Designing a nanobody against a Streptococcus mutans transcriptional regulator

The surface this nanobody covers on its target, a transcriptional regulator from Streptococcus mutans, is a patch of helices with an adjoining loop. The helices present aromatic and aliphatic side chains bordered by charged ones, while the loop is mostly polar. All structures here are computed, and the effect of each replacement is inferred from how a model rates the interface, not from measurement.

Target sequence: MQQLTNAQKEALDQLLSHSWRFKRDIEIRKAELNDIPNNDSNIGGGRSNVVSKQTELIIERWDSDERLKSLEAKLEALEKTLDTLDEELTKIFWLRWSRGSMNSWESIAALLGYSRSAIYNKRTRILEIFADFYGFI

Starting nanobody: EVQLVESGGGLVQPGGSLTLSCAASGFTGTFLIMAWYRQAPGKKRELVAFIHITGSAYYMDSVKGRFTISRDNAKNSVYLQMNSLRAEDTAVYYCAAVKKGDADLSWGQGTLVTVSS

In silico complex, binder last:
Amino acid sequence: MQQLTNAQKEALDQLLSHSWRFKRDIEIRKAELNDIPNNDSNIGGGRSNVVSKQTELIIERWDSDERLKSLEAKLEALEKTLDTLDEELTKIFWLRWSRGSMNSWESIAALLGYSRSAIYNKRTRILEIFADFYGFI
Amino acid sequence: EVQLVESGGGLVQPGGSLTLSCAASGFTGTFLIMAWYRQAPGKKRELVAFIHITGSAYYMDSVKGRFTISRDNAKNSVYLQMNSLRAEDTAVYYCAAVKKGDADLSWGQGTLVTVSS
Repeated sequence: MQQLTNAQKEALDQLLSHSWRFKRDIEIRKAELNDIPNNDSNIGGGRSNVVSKQTELIIERWDSDERLKSLEAKLEALEKTLDTLDEELTKIFWLRWSRGSMNSWESIAALLGYSRSAIYNKRTRILEIFADFYGFI
Repeated sequence: EVQLVESGGGLVQPGGSLTLSCAASGFTGTFLIMAWYRQAPGKKRELVAFIHITGSAYYMDSVKGRFTISRDNAKNSVYLQMNSLRAEDTAVYYCAAVKKGDADLSWGQGTLVTVSS
């Protein structure tokens, strides 16, 4: 397995800066897909089957939508990452990537008592864990 | 839905003290991290202090030695004891919390602290 390049680390760092809203973005996308009009003349057939067929069509839209699949993969990787992080890496994750926190790496190092090289190694470790679950590398 | 409600803000003279409290409702578990932020007029909201579920507490440099964060896990509450208050501590103070496994913070509505003669 290849090590993350600096460009990959920056891309993953930026991706995680939006991680707090992955669940919301999934719900927004589902709602967008539900608003697409049905153009199936057979929907008006049997009384009890109309709701079941509309439900099946919505589920097929969700299952085939590549944007929704991408968001769901990000959320799954995030959840597995957060379950894997120890106490120290969890504090670093929260300080860096929680909504409204967006601290610089230098500030996080100072707050937690780490050198510059130590905090960037811990950043890399978090990014490697996330990348492994996401299938990035 | 988690709700966070701050209390204890007010007007205080320089050198004075206040205790801020924050109580959570709508969540029966224990928050992984609870925190206080503040936002002065025209300024960006900034972290003041946070406390981990284990009790480990962390402070920004400008408040170290003057402020003490504590939590009561049974009540899902967090407190900020503010001593030796200065004019630059004037801000709206916000409570924040995060559950284990969540990437998003829950936020309170804020409580105003004014330090003025």

Residues are numbered sequentially along each chain, not by an antibody scheme. At the start, the target's Trp94 is surrounded by the binder's Ile33, Ala35, Tyr37, Leu47, Phe50, Val98 and Leu105, which come from the framework and all three binding loops (CDRs). Each step makes one replacement in the binder and compares it with the baseline, the best design so far.

The first step puts phenylalanine in place of Tyr59, a CDR2 residue that only grazes the target's Leu111. The variant scores below the baseline and is set aside. It has no reliable modelled position on the target, and so faint a contact does not explain why removing a hydroxyl matters.

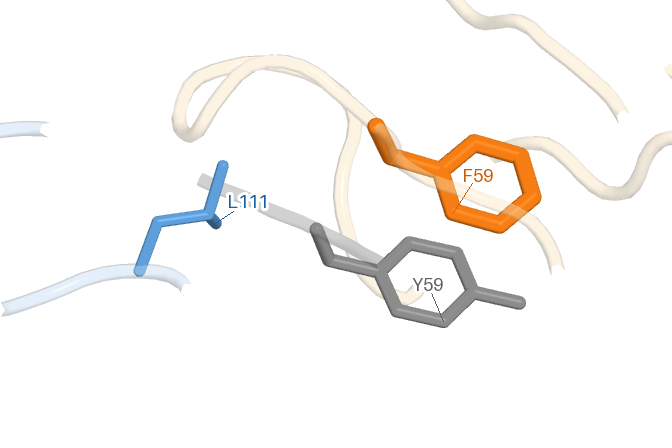
Phenylalanine (orange) in place of Tyr59 (gray), with the target's Leu111 (blue). Each close-up shows one of several predicted models, with close polar atoms joined by dashes; the text follows the consensus of the predictions, so the two can differ.

Next comes isoleucine in place of Asp104, which lies in CDR3, rests on the target's Trp20 and forms a salt bridge with its Arg99. This is predicted to be very harmful, and aspartate stays. The new contacts are uncertain, but isoleucine cannot pair with a positive charge, which probably contributes to the loss.

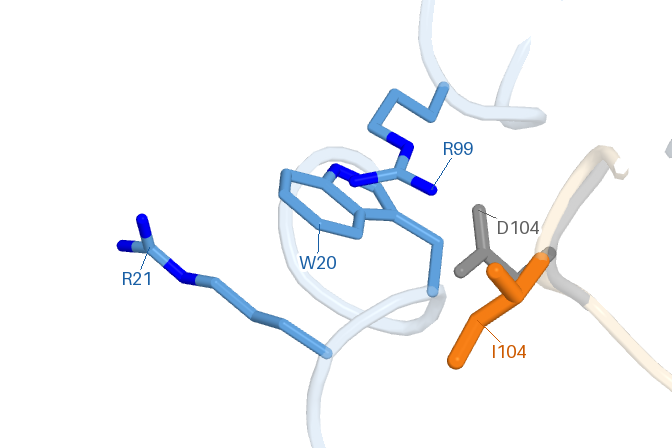
Isoleucine in place of Asp104, laid onto the earlier pose, with the target's Trp20, Arg21 and Arg99.

In CDR1, glycine in place of Ile33 removes a side chain that leans against the target's Trp94. The design comes out far behind in the prediction and cannot be placed with confidence. Glycine presumably leaves part of the indole ring uncovered and may also loosen the binder's backbone.

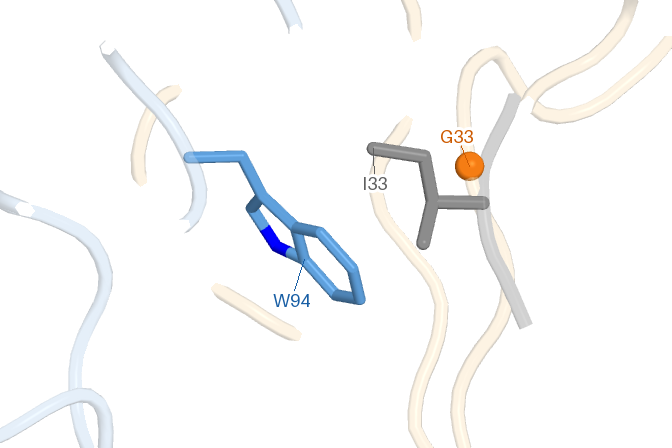
Glycine in place of Ile33, with the target's Trp94.

Valine in place of Ile33 shortens the same partner of the target's Trp94 by a single carbon. It too scores far below the baseline, with no dependable complex to inspect. Since valine is also branched and hydrophobic, the position appears to need reach as well as nonpolar character.

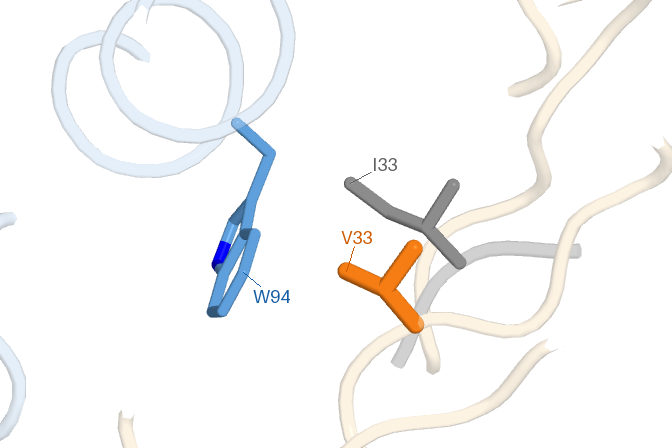
Valine in place of Ile33, with the target's Trp94.

With leucine in place of Ile33, the side chain facing the target's Trp94 keeps its volume but branches differently. The replacement is predicted to be harmless, though without a gain isoleucine is retained. Leucine still lies against the ring, suggesting that sufficient hydrophobic bulk matters more here than exact shape.

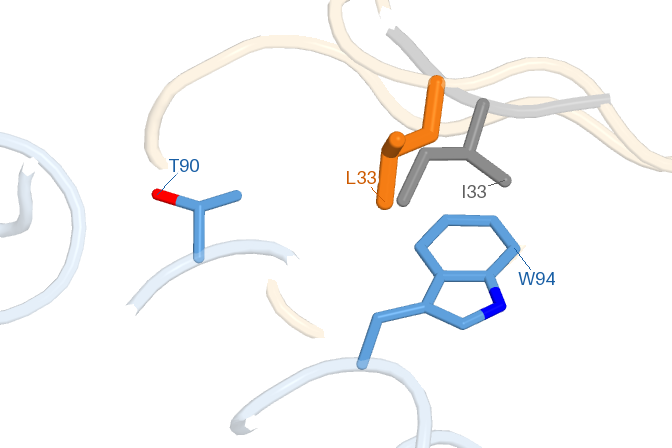
Leucine in place of Ile33, with the target's Thr90 and Trp94.

The next step puts histidine in place of Ala103, a CDR3 residue nestled among the target's Ser19, Trp20 and Phe93. The variant falls far behind in the prediction and is dropped. No trustworthy arrangement emerges, but a recess that suits a methyl group is probably too tight for an imidazole ring.

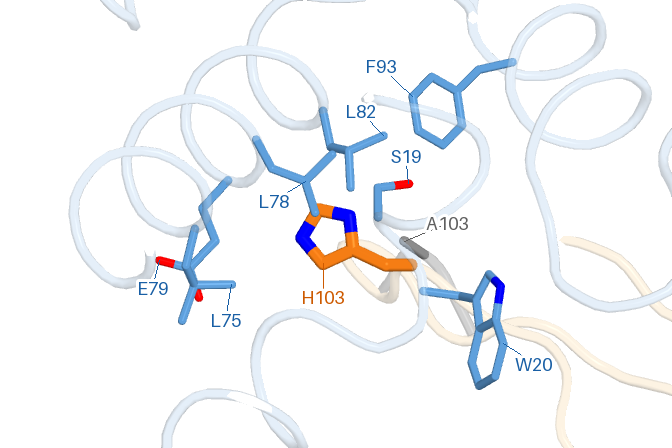
Histidine in place of Ala103, laid onto the earlier pose, with target residues including Ser19, Trp20 and Phe93.

Asparagine in place of Ser56 alters a CDR2 position that just brushes the target's Glu87. This is predicted to be strongly harmful, so serine remains. The model leaves the binder's placement unsettled, and the marginal original contact does not account for so large an effect.

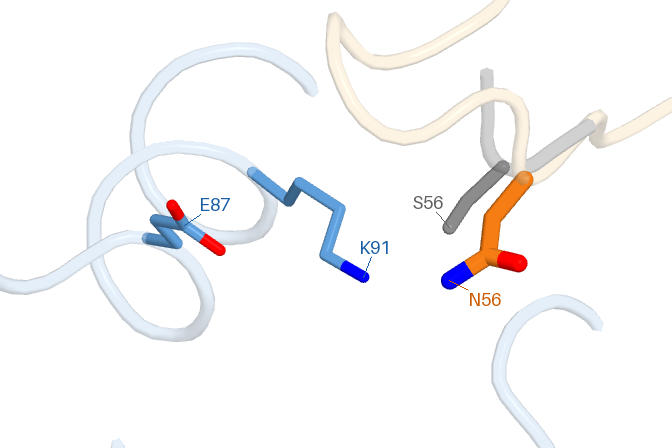
Asparagine in place of Ser56, with the target's Glu87 and Lys91.

Nearby, glutamine in place of Thr54 lengthens a side chain that hydrogen-bonds to the target's Glu87. The result scores far below the baseline, which is still the starting design. Its contacts cannot be read reliably, though glutamine may be too long to fit where the compact threonine sits.

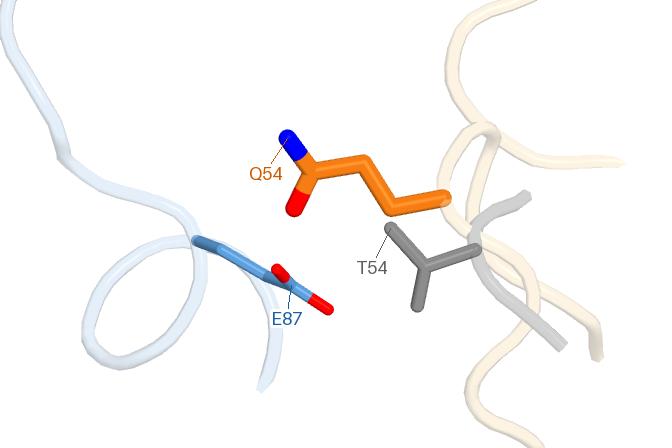
Glutamine in place of Thr54, with the target's Glu87.

Also in CDR2, tyrosine in place of His52 changes the ring that lies against the target's Glu87 and Lys91. The design comes out ahead in the prediction and becomes the baseline. Tyrosine touches the same residues, so the gain may reflect a larger ring covering their hydrocarbon stems while its hydroxyl suits the charged surroundings.

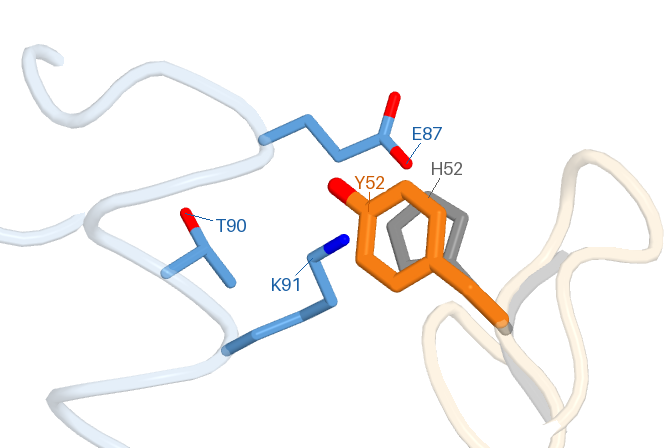
Tyrosine in place of His52, with the target's Glu87, Thr90 and Lys91.

Phenylalanine in place of Tyr52 then removes the hydroxyl from the ring beside the target's Glu87 and Lys91. It scores below the new baseline, and tyrosine is kept. The ring holds its contacts and the binder's Thr54 regains a hydrogen bond to Glu87, but the binder's Phe50 no longer rests on Lys91. The hydroxyl thus seems useful, perhaps in positioning the ring, although no hydrogen bond is seen for it.

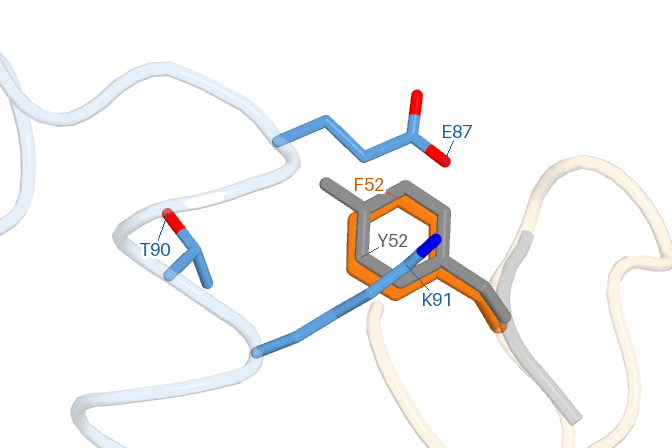
Phenylalanine in place of Tyr52, with the target's Glu87, Thr90 and Lys91.

Proline in place of Tyr59 revisits the residue that skims the target's Leu111. The replacement is predicted to be harmful and is discarded. Proline makes the same glancing contact, but distant residues shift. The binder's Tyr37 gains a hydrogen bond to the target's Arg99 backbone, while CDR3 loses packing against the target's Trp20, Phe93 and Arg99 and brings its own Asp102 near the target's like-charged Glu79. Proline may distort the backbone enough to reseat the binder.

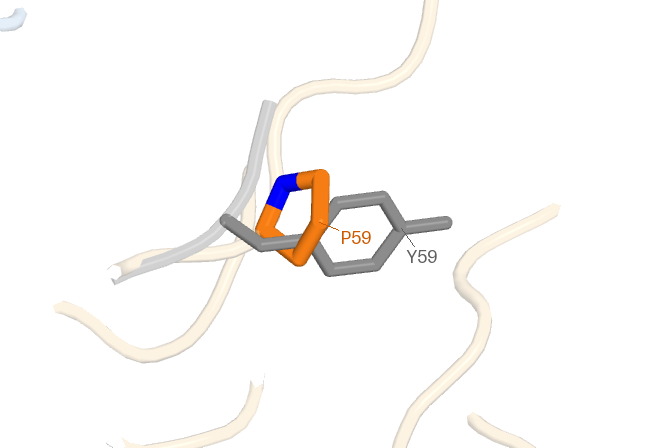
Proline in place of Tyr59, with the old binder laid onto the new pose and no target residue near enough to draw.

In CDR3, glutamine in place of Leu105 brings an amide to a position that packs against the target's Trp94. This is predicted to be helpful, and it joins Tyr52 in the baseline. Glutamine lies against the target's Trp94 and Arg99 and hydrogen-bonds to Trp94, Ser101 and the Arg99 backbone. The binder's Ala103 and Trp107 also gain hydrogen bonds to that backbone, and Trp107 settles on the target's Gly100. This network along the polar loop apparently outweighs the packing on Trp94 that the binder's Tyr37 and Leu47 give up.

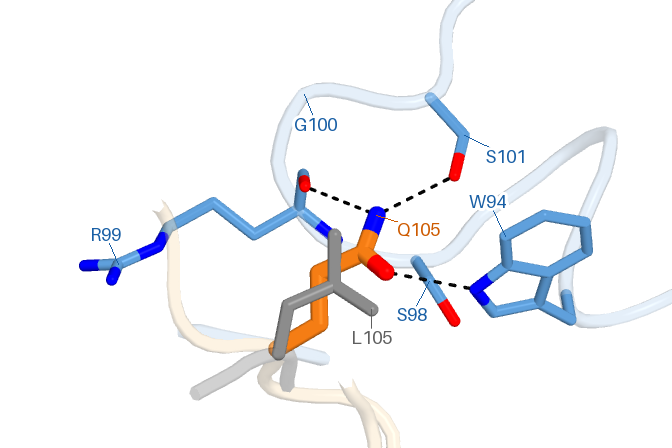
Glutamine in place of Leu105, with the target's Trp94 and Ser98 to Ser101.

Arginine in place of Tyr52 brings a positive charge to the site touching the target's Glu87 and Lys91. The variant scores far below the baseline and is not adopted. It yields no convincing complex. Arginine could in principle pair with the glutamate, but it lacks the aromatic ring and may be repelled by the lysine.

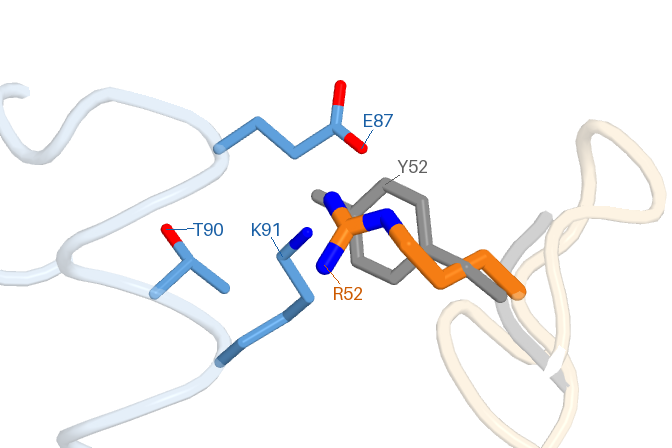
Arginine in place of Tyr52, laid onto the earlier pose, with the target's Glu87, Thr90 and Lys91.

Glutamate in place of Asp104 extends an acid that rests on the target's Trp20 and Arg99 and pairs with the arginine's charge. It comes out behind in the prediction, so aspartate stays. The salt bridge survives and the binder's Tyr37 returns to the target's Trp94, but the acid's packing on Trp20 and Arg99 is lost. Charge alone seems insufficient without the shorter side chain's fit.

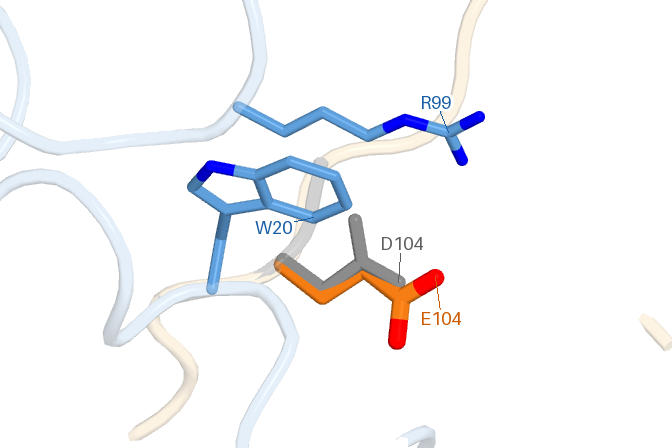
Glutamate in place of Asp104, with the target's Trp20 and Arg99.

Methionine in place of Gln105 exchanges the amide bonded to the target's Trp94, Ser101 and Arg99 backbone for a nonpolar group. The change is predicted to be harmful and is not kept. Methionine contacts the target's Trp94, Ser98 and Arg99 without those hydrogen bonds, and the binder's Ala103 loses its backbone bond to Arg99. Packing apparently cannot substitute for the polar network.

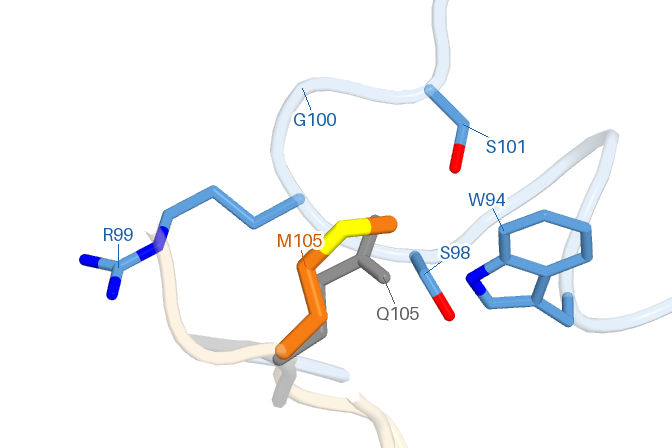
Methionine in place of Gln105, with the target's Trp94 and Ser98 to Ser101.

Leucine in place of Asp104 offers a similar shape without the charge, where aspartate touches the target's Trp20 and pairs with its Arg99. This scores below the baseline, which stands. Leucine still lies against Arg99, but the salt bridge and Trp20 contact disappear, as does a hydrogen bond from the binder's Ala103 backbone to the target's Ser98. A new bond from the binder's Tyr37 to the target's Ser101 backbone seems too little compensation.

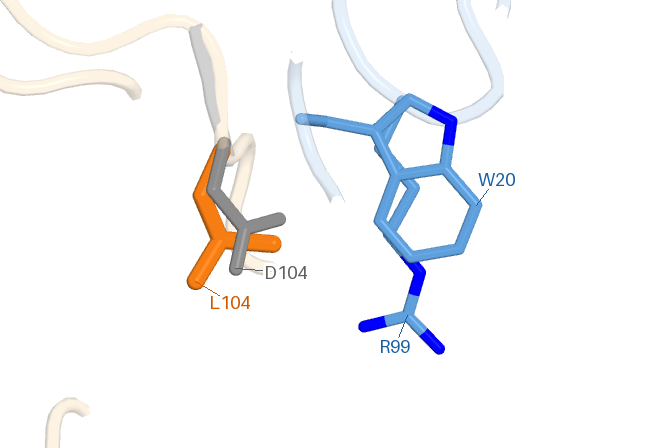
Leucine in place of Asp104, with the target's Trp20 and Arg99.

Histidine in place of Gln105 sets a polar ring where the amide links the target's Trp94, Arg99 and Ser101. The design comes out behind in the prediction, and glutamine remains. Histidine keeps the hydrogen bonds to Trp94 and the Arg99 backbone but misses Ser101, and the binder's Ala103 and Trp107 lose their bonds to Arg99. The rigid ring probably fits the loop less well, even though the binder's Asp102 gains a salt bridge with the target's Lys23.

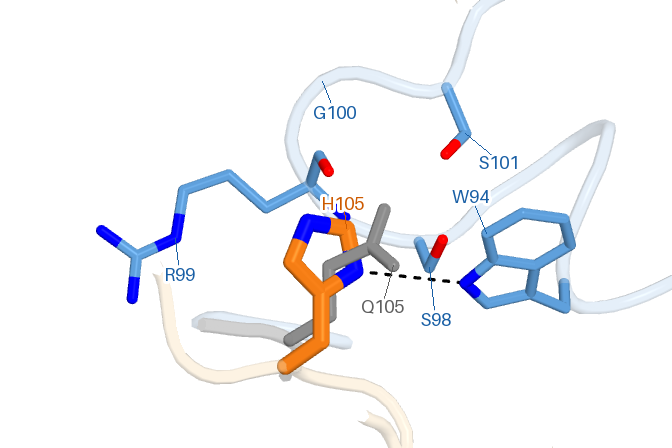
Histidine in place of Gln105, with the target's Trp94 and Ser98 to Ser101.

Tryptophan in place of Gln105 puts a much larger side chain at this junction of the target's Trp94, Arg99 and Ser101. It scores far below the baseline. The new ring contacts the target's Trp94 and hydrogen-bonds to its Ser98, but glutamine's bonds are gone. The binder's Ala35 and Phe50 also part from Trp94, and its Ala103 from the target's Trp20, suggesting that the bulk wedges the surfaces apart.

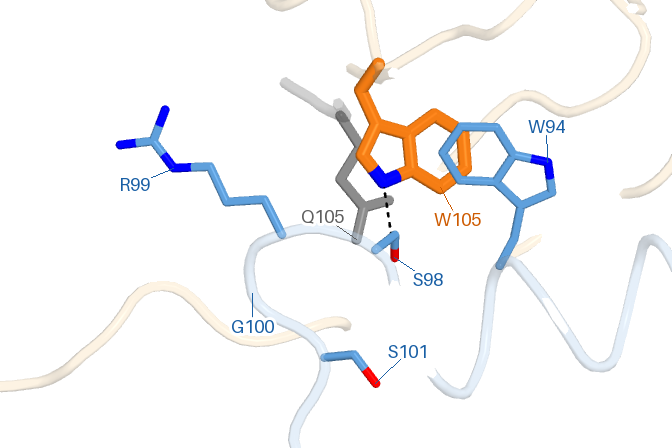
Tryptophan in place of Gln105, with the target's Trp94 and Ser98 to Ser101.

The best design overall carries tyrosine in place of His52 and glutamine in place of Leu105. It comes out far ahead of the starting nanobody in the prediction, with a confidently modelled interface.

Final nanobody: EVQLVESGGGLVQPGGSLTLSCAASGFTGTFLIMAWYRQAPGKKRELVAFIYITGSAYYMDSVKGRFTISRDNAKNSVYLQMNSLRAEDTAVYYCAAVKKGDADQSWGQGTLVTVSS

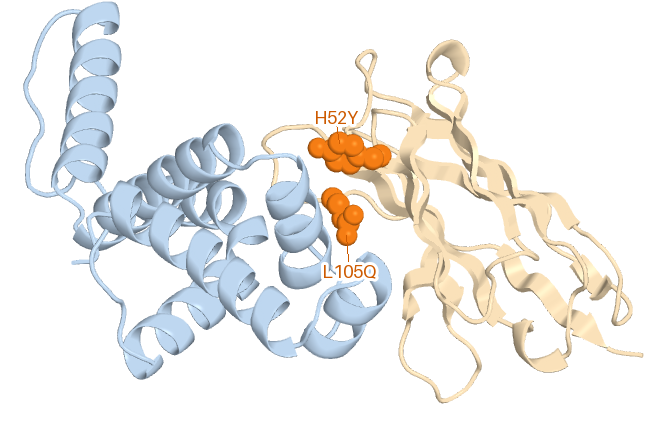
The whole final complex, with the target pale blue, the binder pale orange and the changed side chains, Tyr52 and Gln105, as orange spheres.

The predictions favor a binder that encloses the target's Trp94 with hydrophobic side chains, here Ile33, Ala35, Phe50 and Val98, with the bulk of isoleucine or leucine at position 33. In CDR2 they favor Tyr52 against the target's Glu87 and Lys91, while the binder's Tyr58, never varied, hydrogen-bonds to Lys91 and covers the target's Leu111 and Leu112. In CDR3 they favor a small Ala103 beside the target's Trp20 and Phe93, a short acidic Asp104 against its Arg99, and the amide of Gln105 bridging its Trp94 and polar loop. The changes to avoid, on these predictions, are a smaller side chain at binder position 33, histidine at 103, phenylalanine or arginine at 52, a longer or nonpolar residue at 104, and a nonpolar or ring-bearing one at 105. The binder's Thr54, Ser56 and Tyr59 look peripheral, yet every replacement tried at these positions is predicted to be harmful.